Substitutions in an antibody Fv against a PMEI domain-containing protein

The target is a PMEI domain-containing protein from Abeliophyllum distichum: MFDNVKADLIGDICSEAHNHVSCNQVLRSVPHSAKADLRDLGQIAIDKATAMAKTTLILVKALGKGQVSSICAEVFGDVIHNLNECPGLLRSSNRLSPNDLSAEASSAMYELVACDDKYEGNEPANVKQAIQTTYDTLSIILAIAARL

The starting Fv, numbered sequentially along each chain, is: VH: QVQLQQSDAELVKPGASVKISCKASGYSYKGPSWHWAKQKPEQGLEWIGYIRLSSGSTKYNEKFKGKATLTADKSSSTAYMQLNSLTSEDSAVYFCKREPIFHWGQGTTLTVSS VL: DIQMTQSPASLSVSVGETVTITCRASENVHFLLAWYQQKQGKSPQLLVYAASILADGVPSRFSGSGSGTQYSLKINSLQSEDFGSYYCQHVRSSPRTFGGGTRLEIK

Predicted starting complex, target first:
């Protein structure tokens, strides 16, 4: 009876994410996520995005070639820095913190484009996929920030 | 509060060069790109290119390669755009902005008088 | 290059009406799209980023929506201060192309 009154929070969040499938995979992958509140789900998304950004940084550094790799490593360093700010903004009771959370996540998304620009579409498939996964996970943070 | 302050309006002759500045104040120097756009009177906006102030890395709209040169001075948090071989088609307002940007610079009006 | 087709080019509307401005991209821009408002003689100001996120201080009567190649800015209950020009811009790739603009005029 009450299942219809308590709409699926993860489903609602993921309808606003840029990749619905990956959003559900990320947010439903943690054992207690069905009972997680909005801020707990936000932390799951931040942790996943941070892990993906760190993995991508490793992949880009492994390419080890010249200015393109160096610029993309700088980009992913900046993405990780933005993500390190997100937990405090997620947990804050300040009314402006949800806007700042959105700004940090969207800034990170825009940085990913700068890396893509330098590769000009020629990045290896595994790097391209890692960038896309990082982007998709950042969009979950945006969807959660909008509901705070 | 973050502000982007651009240099004053310029009136120049055809064939000259001009250098427009954009100084950020009240701002953390982490990682963003400074973008430039052109707006001719009563017309839309054109994207020119960007520079990452930290590394000096640039990307240009193909239409502006050779016309615009973007540089930066990290120590003063200032980006510059030099426009070369000016013609009347270069008369416009030029804006700087950050990505993502909550504020644009106030604009610099360039008038190339023939 | 990704081309942005913005429509309509101009609108004449009354206070209190609802307005929708659209941008169509020649390629998928993956929600990497911004909307700006520009009053005559002023710099553009950010309204919406990431297709649907309102910038700080933007009234809730503004909303952005869309995906893929089709995006919209909606203004509910238009106010007299909302007249001016509106532009979309994709930030998916270089060049970061703007739409052609929409001039919103109050009857």
């Amino acid at each position: 009876m009450f299942d219809n009154v308590k709409a699926d929070l993860i489903g609602d969040i993921c309808s606003e994410a840029h990749n619905h499938v990956s959003c559900n995979q990320v947010l439903r992958s943690v054992p207690h996520s069905a009972k997680a509140d909005l801020r707990d789900l936000g932390q799951i998304a931040i942790d996943k995005a941070t892990a993906m950004a760190k993995t991508t940084l490793i992949l880009v550094k492994a390419l080890g070639k010249g200015q393109v790799s160096s610029i993309c490593a700088e980009v992913f360093g900046d993405v990780i820095h933005n993500l390190n700010e997100c937990p405090g903004l997620l947990r804050s009771s300040n009314r402006l913190s949800p806007n700042d959370l959105s700004a940090e996540a969207s800034s990170a998304m825009y940085e990913l484009v700068a890396c893509d620009d330098k590769y000009e579409g020629n990045e290896p498939a595994n790097v391209k996929q890692a960038i896309q996964t990082t982007y998709d996970t950042l969009s979950i943070i945006l969807a959660i920030a909008a509901r705070l | 509060q973050v502000q982007l302050q651009q240099s004053d309006a310029e009136l120049v002759k055809p064939g000259a060069s001009v250098k427009i500045s954009c100084k950020a104040s009240g701002y953390s120097y982490k990682g963003p790109s400074w973008h430039w756009a052109k707006q001719k009177p009563e017309q839309g906006l054109e994207w020119i290119g960007y520079i990452r102030l930290s590394s000096g890395s640039t990307k240009y709209n193909e239409k502006f390669k050779g016309k615009a040169t973007l540089t930066a001075d990290k120590s003063s948090s200032t980006a510059y755009m030099q426009l070369n071989s000016l013609t009347s088609e270069d008369s416009a307002v030029y804006f700087c902005k950050r990505e993502p940007i909550f504020h644009w610079g106030q604009g610099t009006t360039l008038t190339v008088s023939s | 290059d990704i081309q942005m087709t913005q429509s309509p080019a101009s609108l004449s509307v009354s206070v209190g009406e609802t307005v929708t401005i659209t941008c169509r991209a020649s390629e998928n821009v993956h929600f990497l799209l911004a909307w700006y408002q520009q009053k005559q003689g002023k710099s553009p100001q950010l309204l919406v980023y990431a297709a649907s996120i309102l910038a700080d201080g933007v009234p809730s009567r503004f909303s952005g929506s869309g995906s893929g190649t089709q995006y919209s800015l909606k203004i509910n209950s238009l106010q007299s201060e909302d007249f001016g020009s509106y532009y979309c811009q994709h930030v998916r790739s270089s060049p970061r192309t703007f739409g052609g603009g929409t001039r919103l005029e109050i009857k």

Every structure and outcome here is a computed prediction, and none has been measured in a laboratory.

Problem. What does heavy-chain S54D, in CDR-H2, do to the starting design?

Solution. Predicted binding is greatly reduced. Ser54 hydrogen-bonds to target Glu74, whereas aspartate finds no lasting partner, probably because the acids repel. Heavy-chain Ser57 and Pro100 also lose their packing against target Ile71 and Tyr110, respectively. The starting design remains the running best.

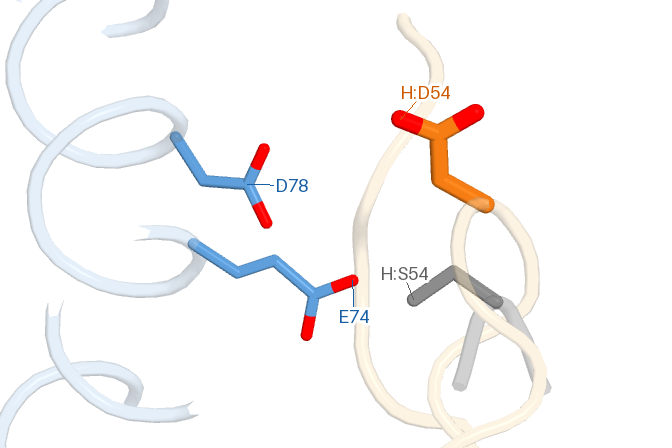
Heavy-chain S54D with target Glu74 and Asp78, the old side chain gray, the new one orange and target residues blue. The close-ups each come from a single predicted structure, whose polar contacts are dashed; only those that persist from model to model count as bonds in the text.

Problem. How does heavy-chain K30N, in CDR-H1, fare?

Solution. This variant is predicted to bind much more weakly and is set aside. Lys30 rests against target His81, while asparagine, perhaps too short, makes no stable contact. Heavy-chain Glu99 also comes away from target Tyr110.

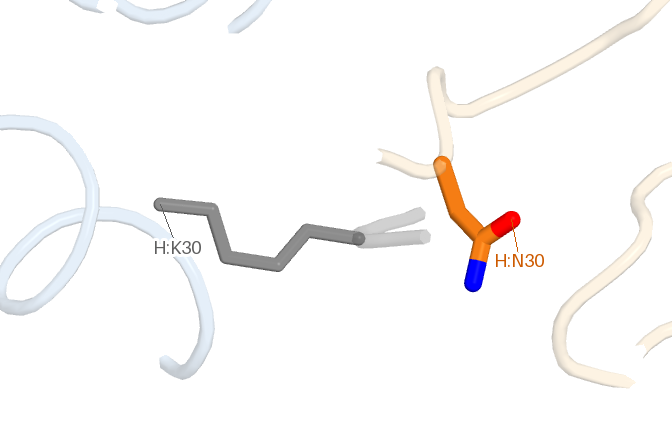
Heavy-chain K30N, with the old binder superimposed on the new pose.

Problem. What happens with a positive charge in CDR-H2, through heavy-chain S54K?

Solution. Predicted binding is improved, and this becomes the running best. In place of serine's hydrogen bond, lysine lies against target Glu74 and forms a salt bridge with target Asp78, although light-chain Ser94 loses a backbone hydrogen bond to target Asp117. Together with S54D, this suggests that the acidic patch favors an opposite charge.

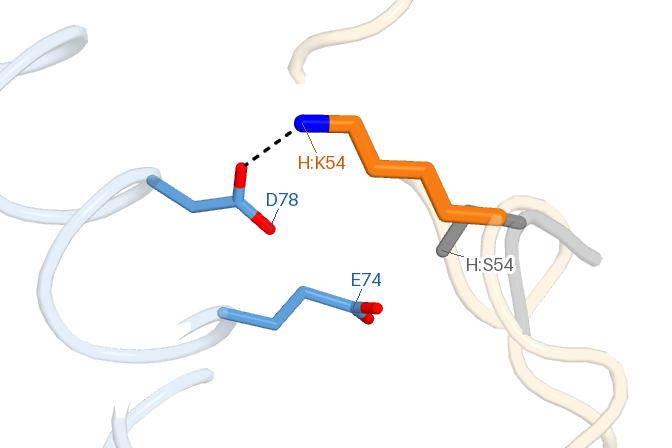
Heavy-chain S54K with target Glu74 and Asp78.

Problem. What follows from light-chain F31Y and L32Y together, in CDR-L1?

Solution. The pair is expected to help, and both are carried forward. Tyr31 sits against target His18, as phenylalanine does. Tyr32 keeps leucine's packing with target Met109, Tyr110 and Tyr135, adds Val113, and hydrogen-bonds to the Met109 backbone. A ring tipped with a hydroxyl seems suited to this largely hydrophobic surface, but neither substitution is tested alone, so the credit stays with the pair.

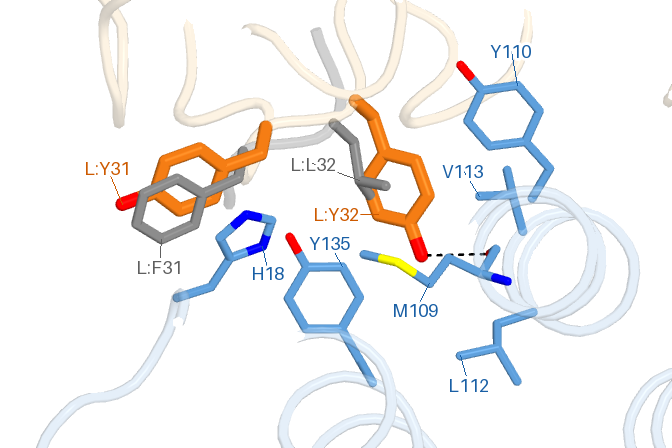
Light-chain F31Y and L32Y with target His18, Met109, Tyr110, Leu112, Val113 and Tyr135.

Problem. How does CDR-H2 respond to heavy-chain S55D and S57L?

Solution. Predicted binding is far weaker than for the running best, so both serines stay. Asp55 replaces a hydrogen bond to target Glu74 with a like charge beside it. Leu57 lies against target Ile71 and Lys118 but gives up serine's hydrogen bond to that lysine. Contacts shift elsewhere too, including lost packing on target Asp117. Repulsion and missing hydrogen bonds are plausible causes, though their shares cannot be separated.

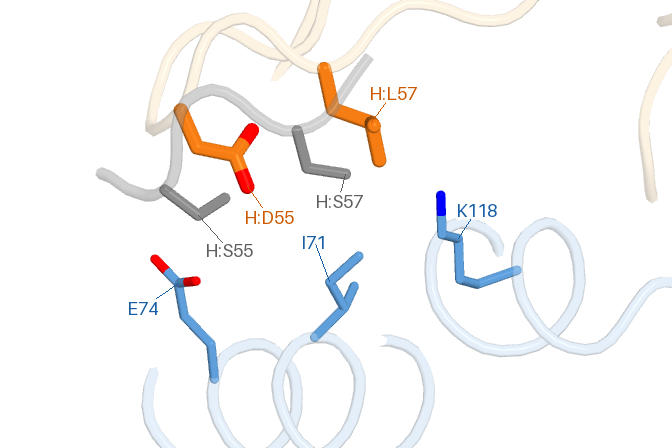
Heavy-chain S55D and S57L with target Ile71, Glu74 and Lys118.

Problem. What does light-chain Y31T do in CDR-L1?

Solution. It is expected to hurt, so Tyr31 stays. Threonine still touches target His18 and even adds a hydrogen bond to it. However, light-chain His30 loses its backbone hydrogen bond to target Tyr135, and light-chain Tyr32 loses its hold on target Met109. The aromatic ring may help position its neighbors.

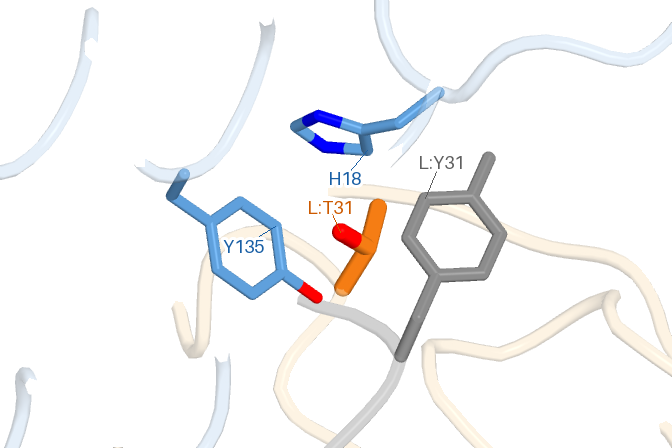
Light-chain Y31T with target His18 and Tyr135.

Problem. What is the effect of heavy-chain Y50H, in CDR-H2?

Solution. Predicted binding is reduced, and the running best stands. Tyr50 both hydrogen-bonds to target Asp117 and presses against it, while histidine only grazes it, probably for lack of reach. Heavy-chain Lys59 also stops packing there.

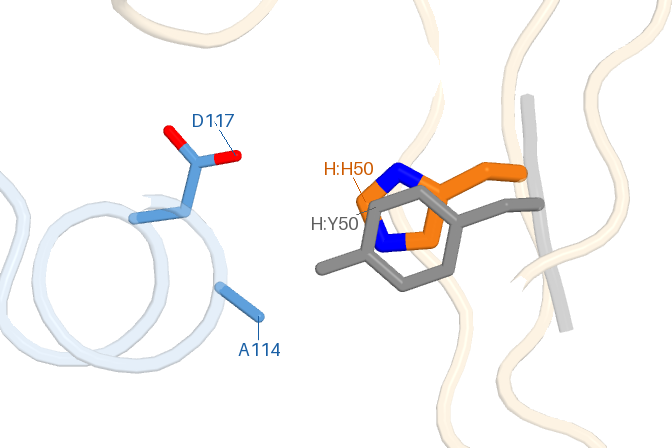
Heavy-chain Y50H with target Ala114 and Asp117.

Problem. What about heavy-chain F102W, in CDR-H3, with light-chain S94T, in CDR-L3?

Solution. Predicted binding is essentially unchanged, and neither is kept. Neither ring at position 102 engages the target consistently, and threonine's hydroxyl preserves serine's hydrogen bond to target Asp117.

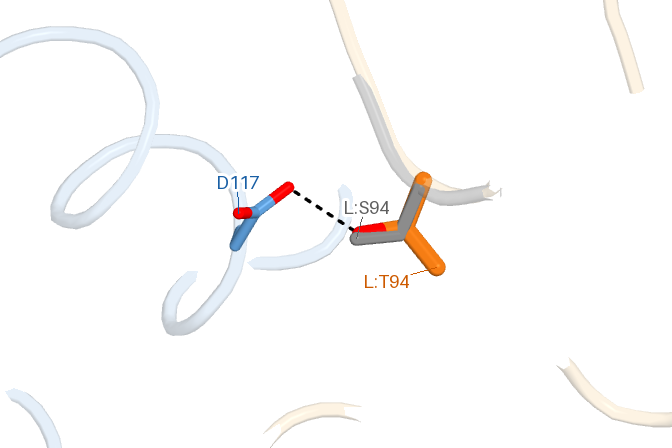
Light-chain S94T with target Asp117.

Problem. How does light-chain H30K, in CDR-L1, compare with the running best?

Solution. It is predicted to bind about as tightly, so histidine stays. The hydrogen bond to target Tyr135 survives, as one made through the backbone can. Lysine adds a hydrogen bond to target Gln132, while heavy-chain Lys59 loses packing against target Asp117.

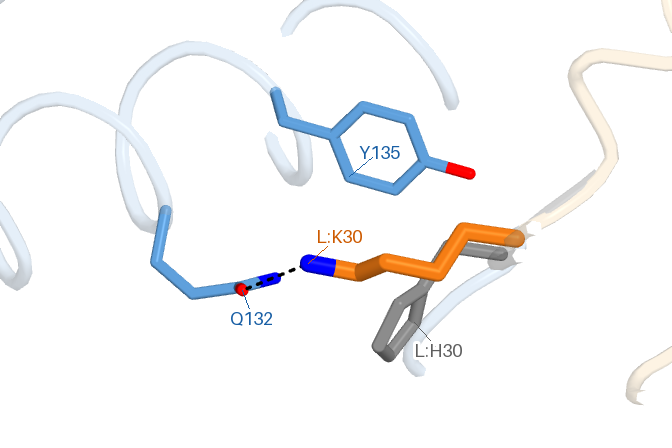
Light-chain H30K with target Gln132 and Tyr135.

Problem. What comes of heavy-chain P32N, in CDR-H1?

Solution. Predicted binding holds level, and proline is retained. Its packing against target Glu111 gives way to asparagine's hydrogen bond with target Glu74, and light-chain Asp56 parts from target Asn99. The gain and losses may cancel.

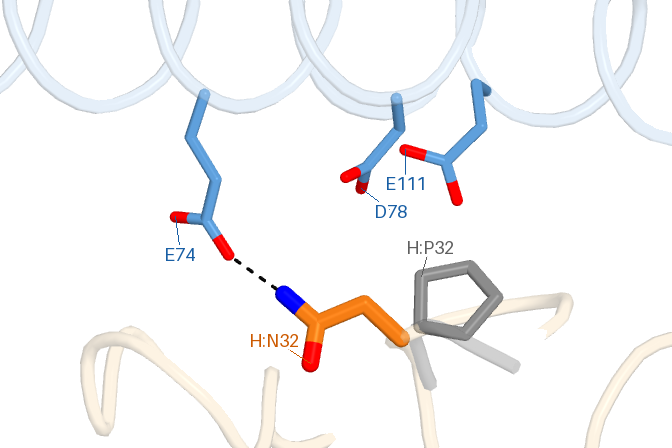
Heavy-chain P32N with target Glu74, Asp78 and Glu111.

Problem. How does heavy-chain Y50F fare in CDR-H2?

Solution. The variant is predicted to bind more weakly and is dropped. Phenylalanine cannot make tyrosine's hydrogen bond and scarcely meets target Asp117, and heavy-chain Lys59 again loses its packing there. Alongside Y50H, this points to the value of a hydroxyl held at tyrosine's length.

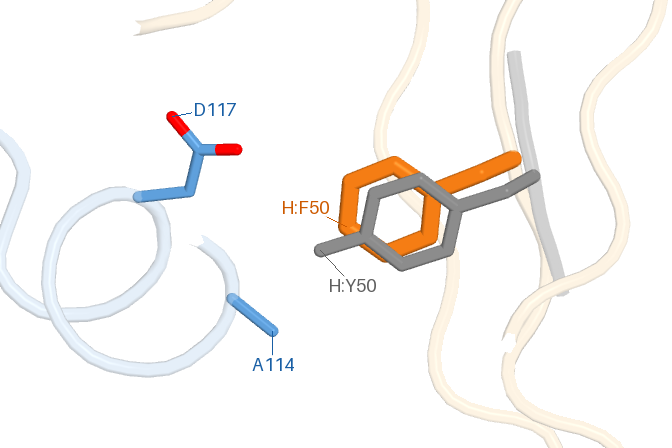
Heavy-chain Y50F with target Ala114 and Asp117.

Problem. What happens with heavy-chain K30R, in CDR-H1?

Solution. Predicted binding is stronger, giving a new running best. By this stage Lys30 only brushes target His81. Arginine forms salt bridges with target Asp100 and Glu104, lies along Ala103 and Glu104, and makes a backbone hydrogen bond to Ser107. Heavy-chain Tyr29 gains packing against target His81, while light-chain Asp56 leaves target Asn99. Since lysine is also positive, arginine's longer reach and broad guanidinium group probably matter; asparagine offers neither length nor charge.

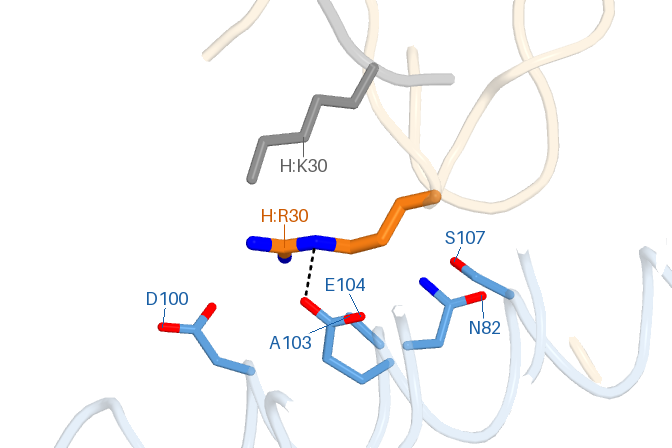
Heavy-chain K30R with target Asn82, Asp100, Ala103, Glu104 and Ser107, the old binder superimposed on the new pose.

Problem. What does light-chain S94N do in CDR-L3?

Solution. Predicted binding is about the same, and serine stays. Asparagine gives up the hydrogen bond to target Asp117 and keeps only a faint contact. That bond appears dispensable, perhaps because Asp117 has other partners.

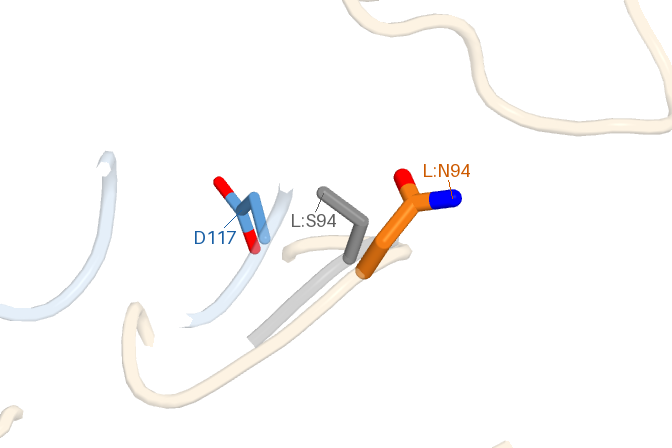
Light-chain S94N with target Asp117.

Problem. And heavy-chain Y29V, in CDR-H1?

Solution. It is expected to make little difference and is not adopted. Tyrosine rests against target Asp78 and His81, and the smaller valine against His81 alone, which suggests that the ring's extra reach contributes little.

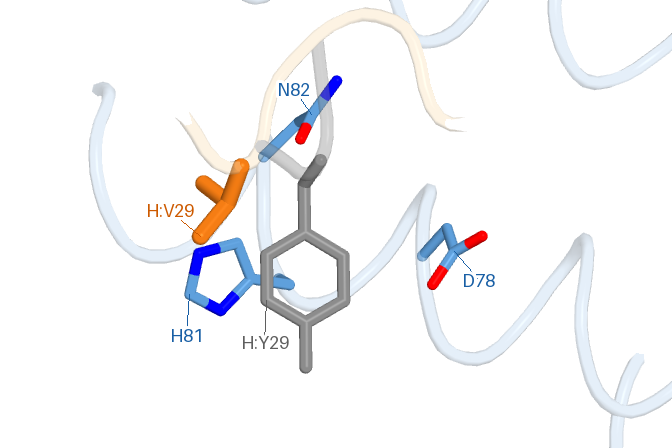
Heavy-chain Y29V with target Asp78, His81 and Asn82.

Problem. What results from light-chain V91M and R92Y together, in CDR-L3?

Solution. Predicted binding is roughly unchanged, so the running best stands. Methionine meets target Tyr110 as valine does. Tyrosine loses arginine's salt bridge with target Asp116 and merely skims target Val113. The contacts do not explain why that loss is tolerated.

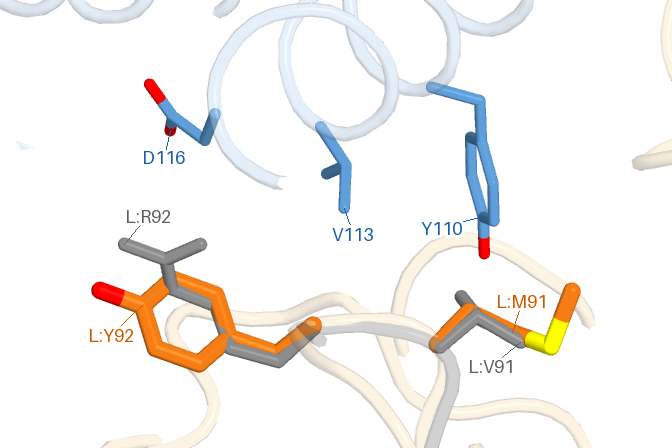
Light-chain V91M and R92Y with target Tyr110, Val113 and Asp116.

Problem. How does CDR-H3 respond to heavy-chain P100E?

Solution. Predicted binding stays level, and proline remains. Glutamate keeps proline's contact with target Tyr110 but not with Ser107. Among other shifts, heavy-chain Ile101 moves from target Ala103 to Tyr110, and heavy-chain Phe102 takes over at Ala103, so the loop seems to compensate.

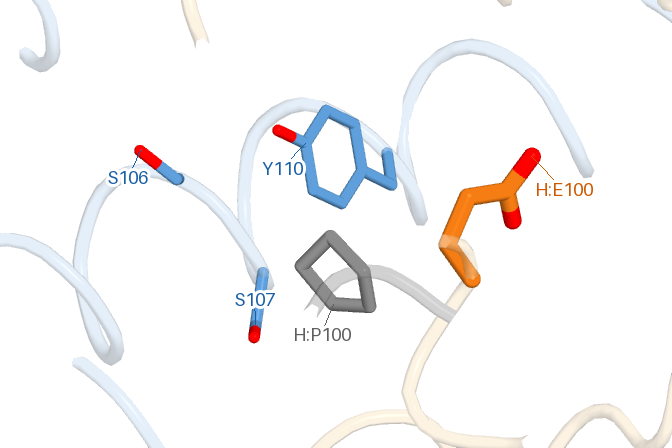
Heavy-chain P100E with target Ser106, Ser107 and Tyr110.

The best design overall carries heavy-chain K30R and S54K with light-chain F31Y and L32Y. Its interface is modelled with confidence, and it is predicted to bind much more tightly than the start: VH: QVQLQQSDAELVKPGASVKISCKASGYSYRGPSWHWAKQKPEQGLEWIGYIRLKSGSTKYNEKFKGKATLTADKSSSTAYMQLNSLTSEDSAVYFCKREPIFHWGQGTTLTVSS VL: DIQMTQSPASLSVSVGETVTITCRASENVHYYLAWYQQKQGKSPQLLVYAASILADGVPSRFSGSGSGTQYSLKINSLQSEDFGSYYCQHVRSSPRTFGGGTRLEIK

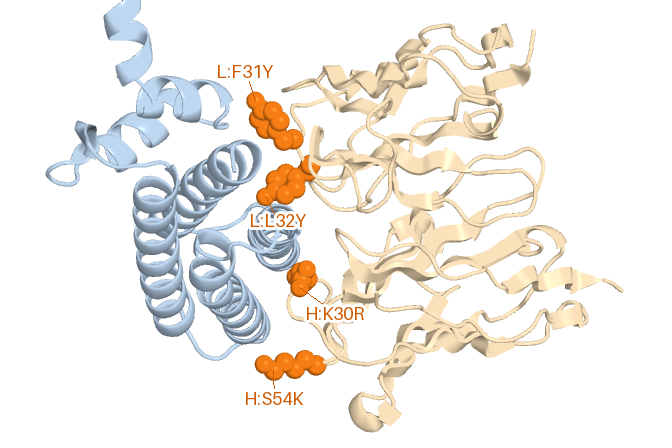
The final complex, with the target pale blue, the binder pale orange and side chains that differ from the start as orange spheres.

What, then, does this target want? The predictions favor long, positive side chains facing its acidic helices. Heavy-chain Arg30 pairs with target Asp100 and Glu104, and heavy-chain Arg52, never varied, with target Glu74, Asp78 and Glu111. Heavy-chain Lys54 lies against target Glu74, though its salt bridge to Asp78 is absent from the final model. They also favor tyrosine at heavy-chain 50, reaching target Asp117, and the tyrosine pair at light-chain 31 and 32, covering target His18 and the surface around Met109 and Tyr110.

Heavy-chain 29, 32, 100 and 102 and light-chain 30, 91, 92 and 94 accept the substitutions tried without predicted gain. The predictions argue against placing acids beside target Glu74, combining aspartate and leucine at heavy-chain 55 and 57, shortening heavy-chain 30, removing the hydroxyl at heavy-chain 50, or removing the ring at light-chain 31.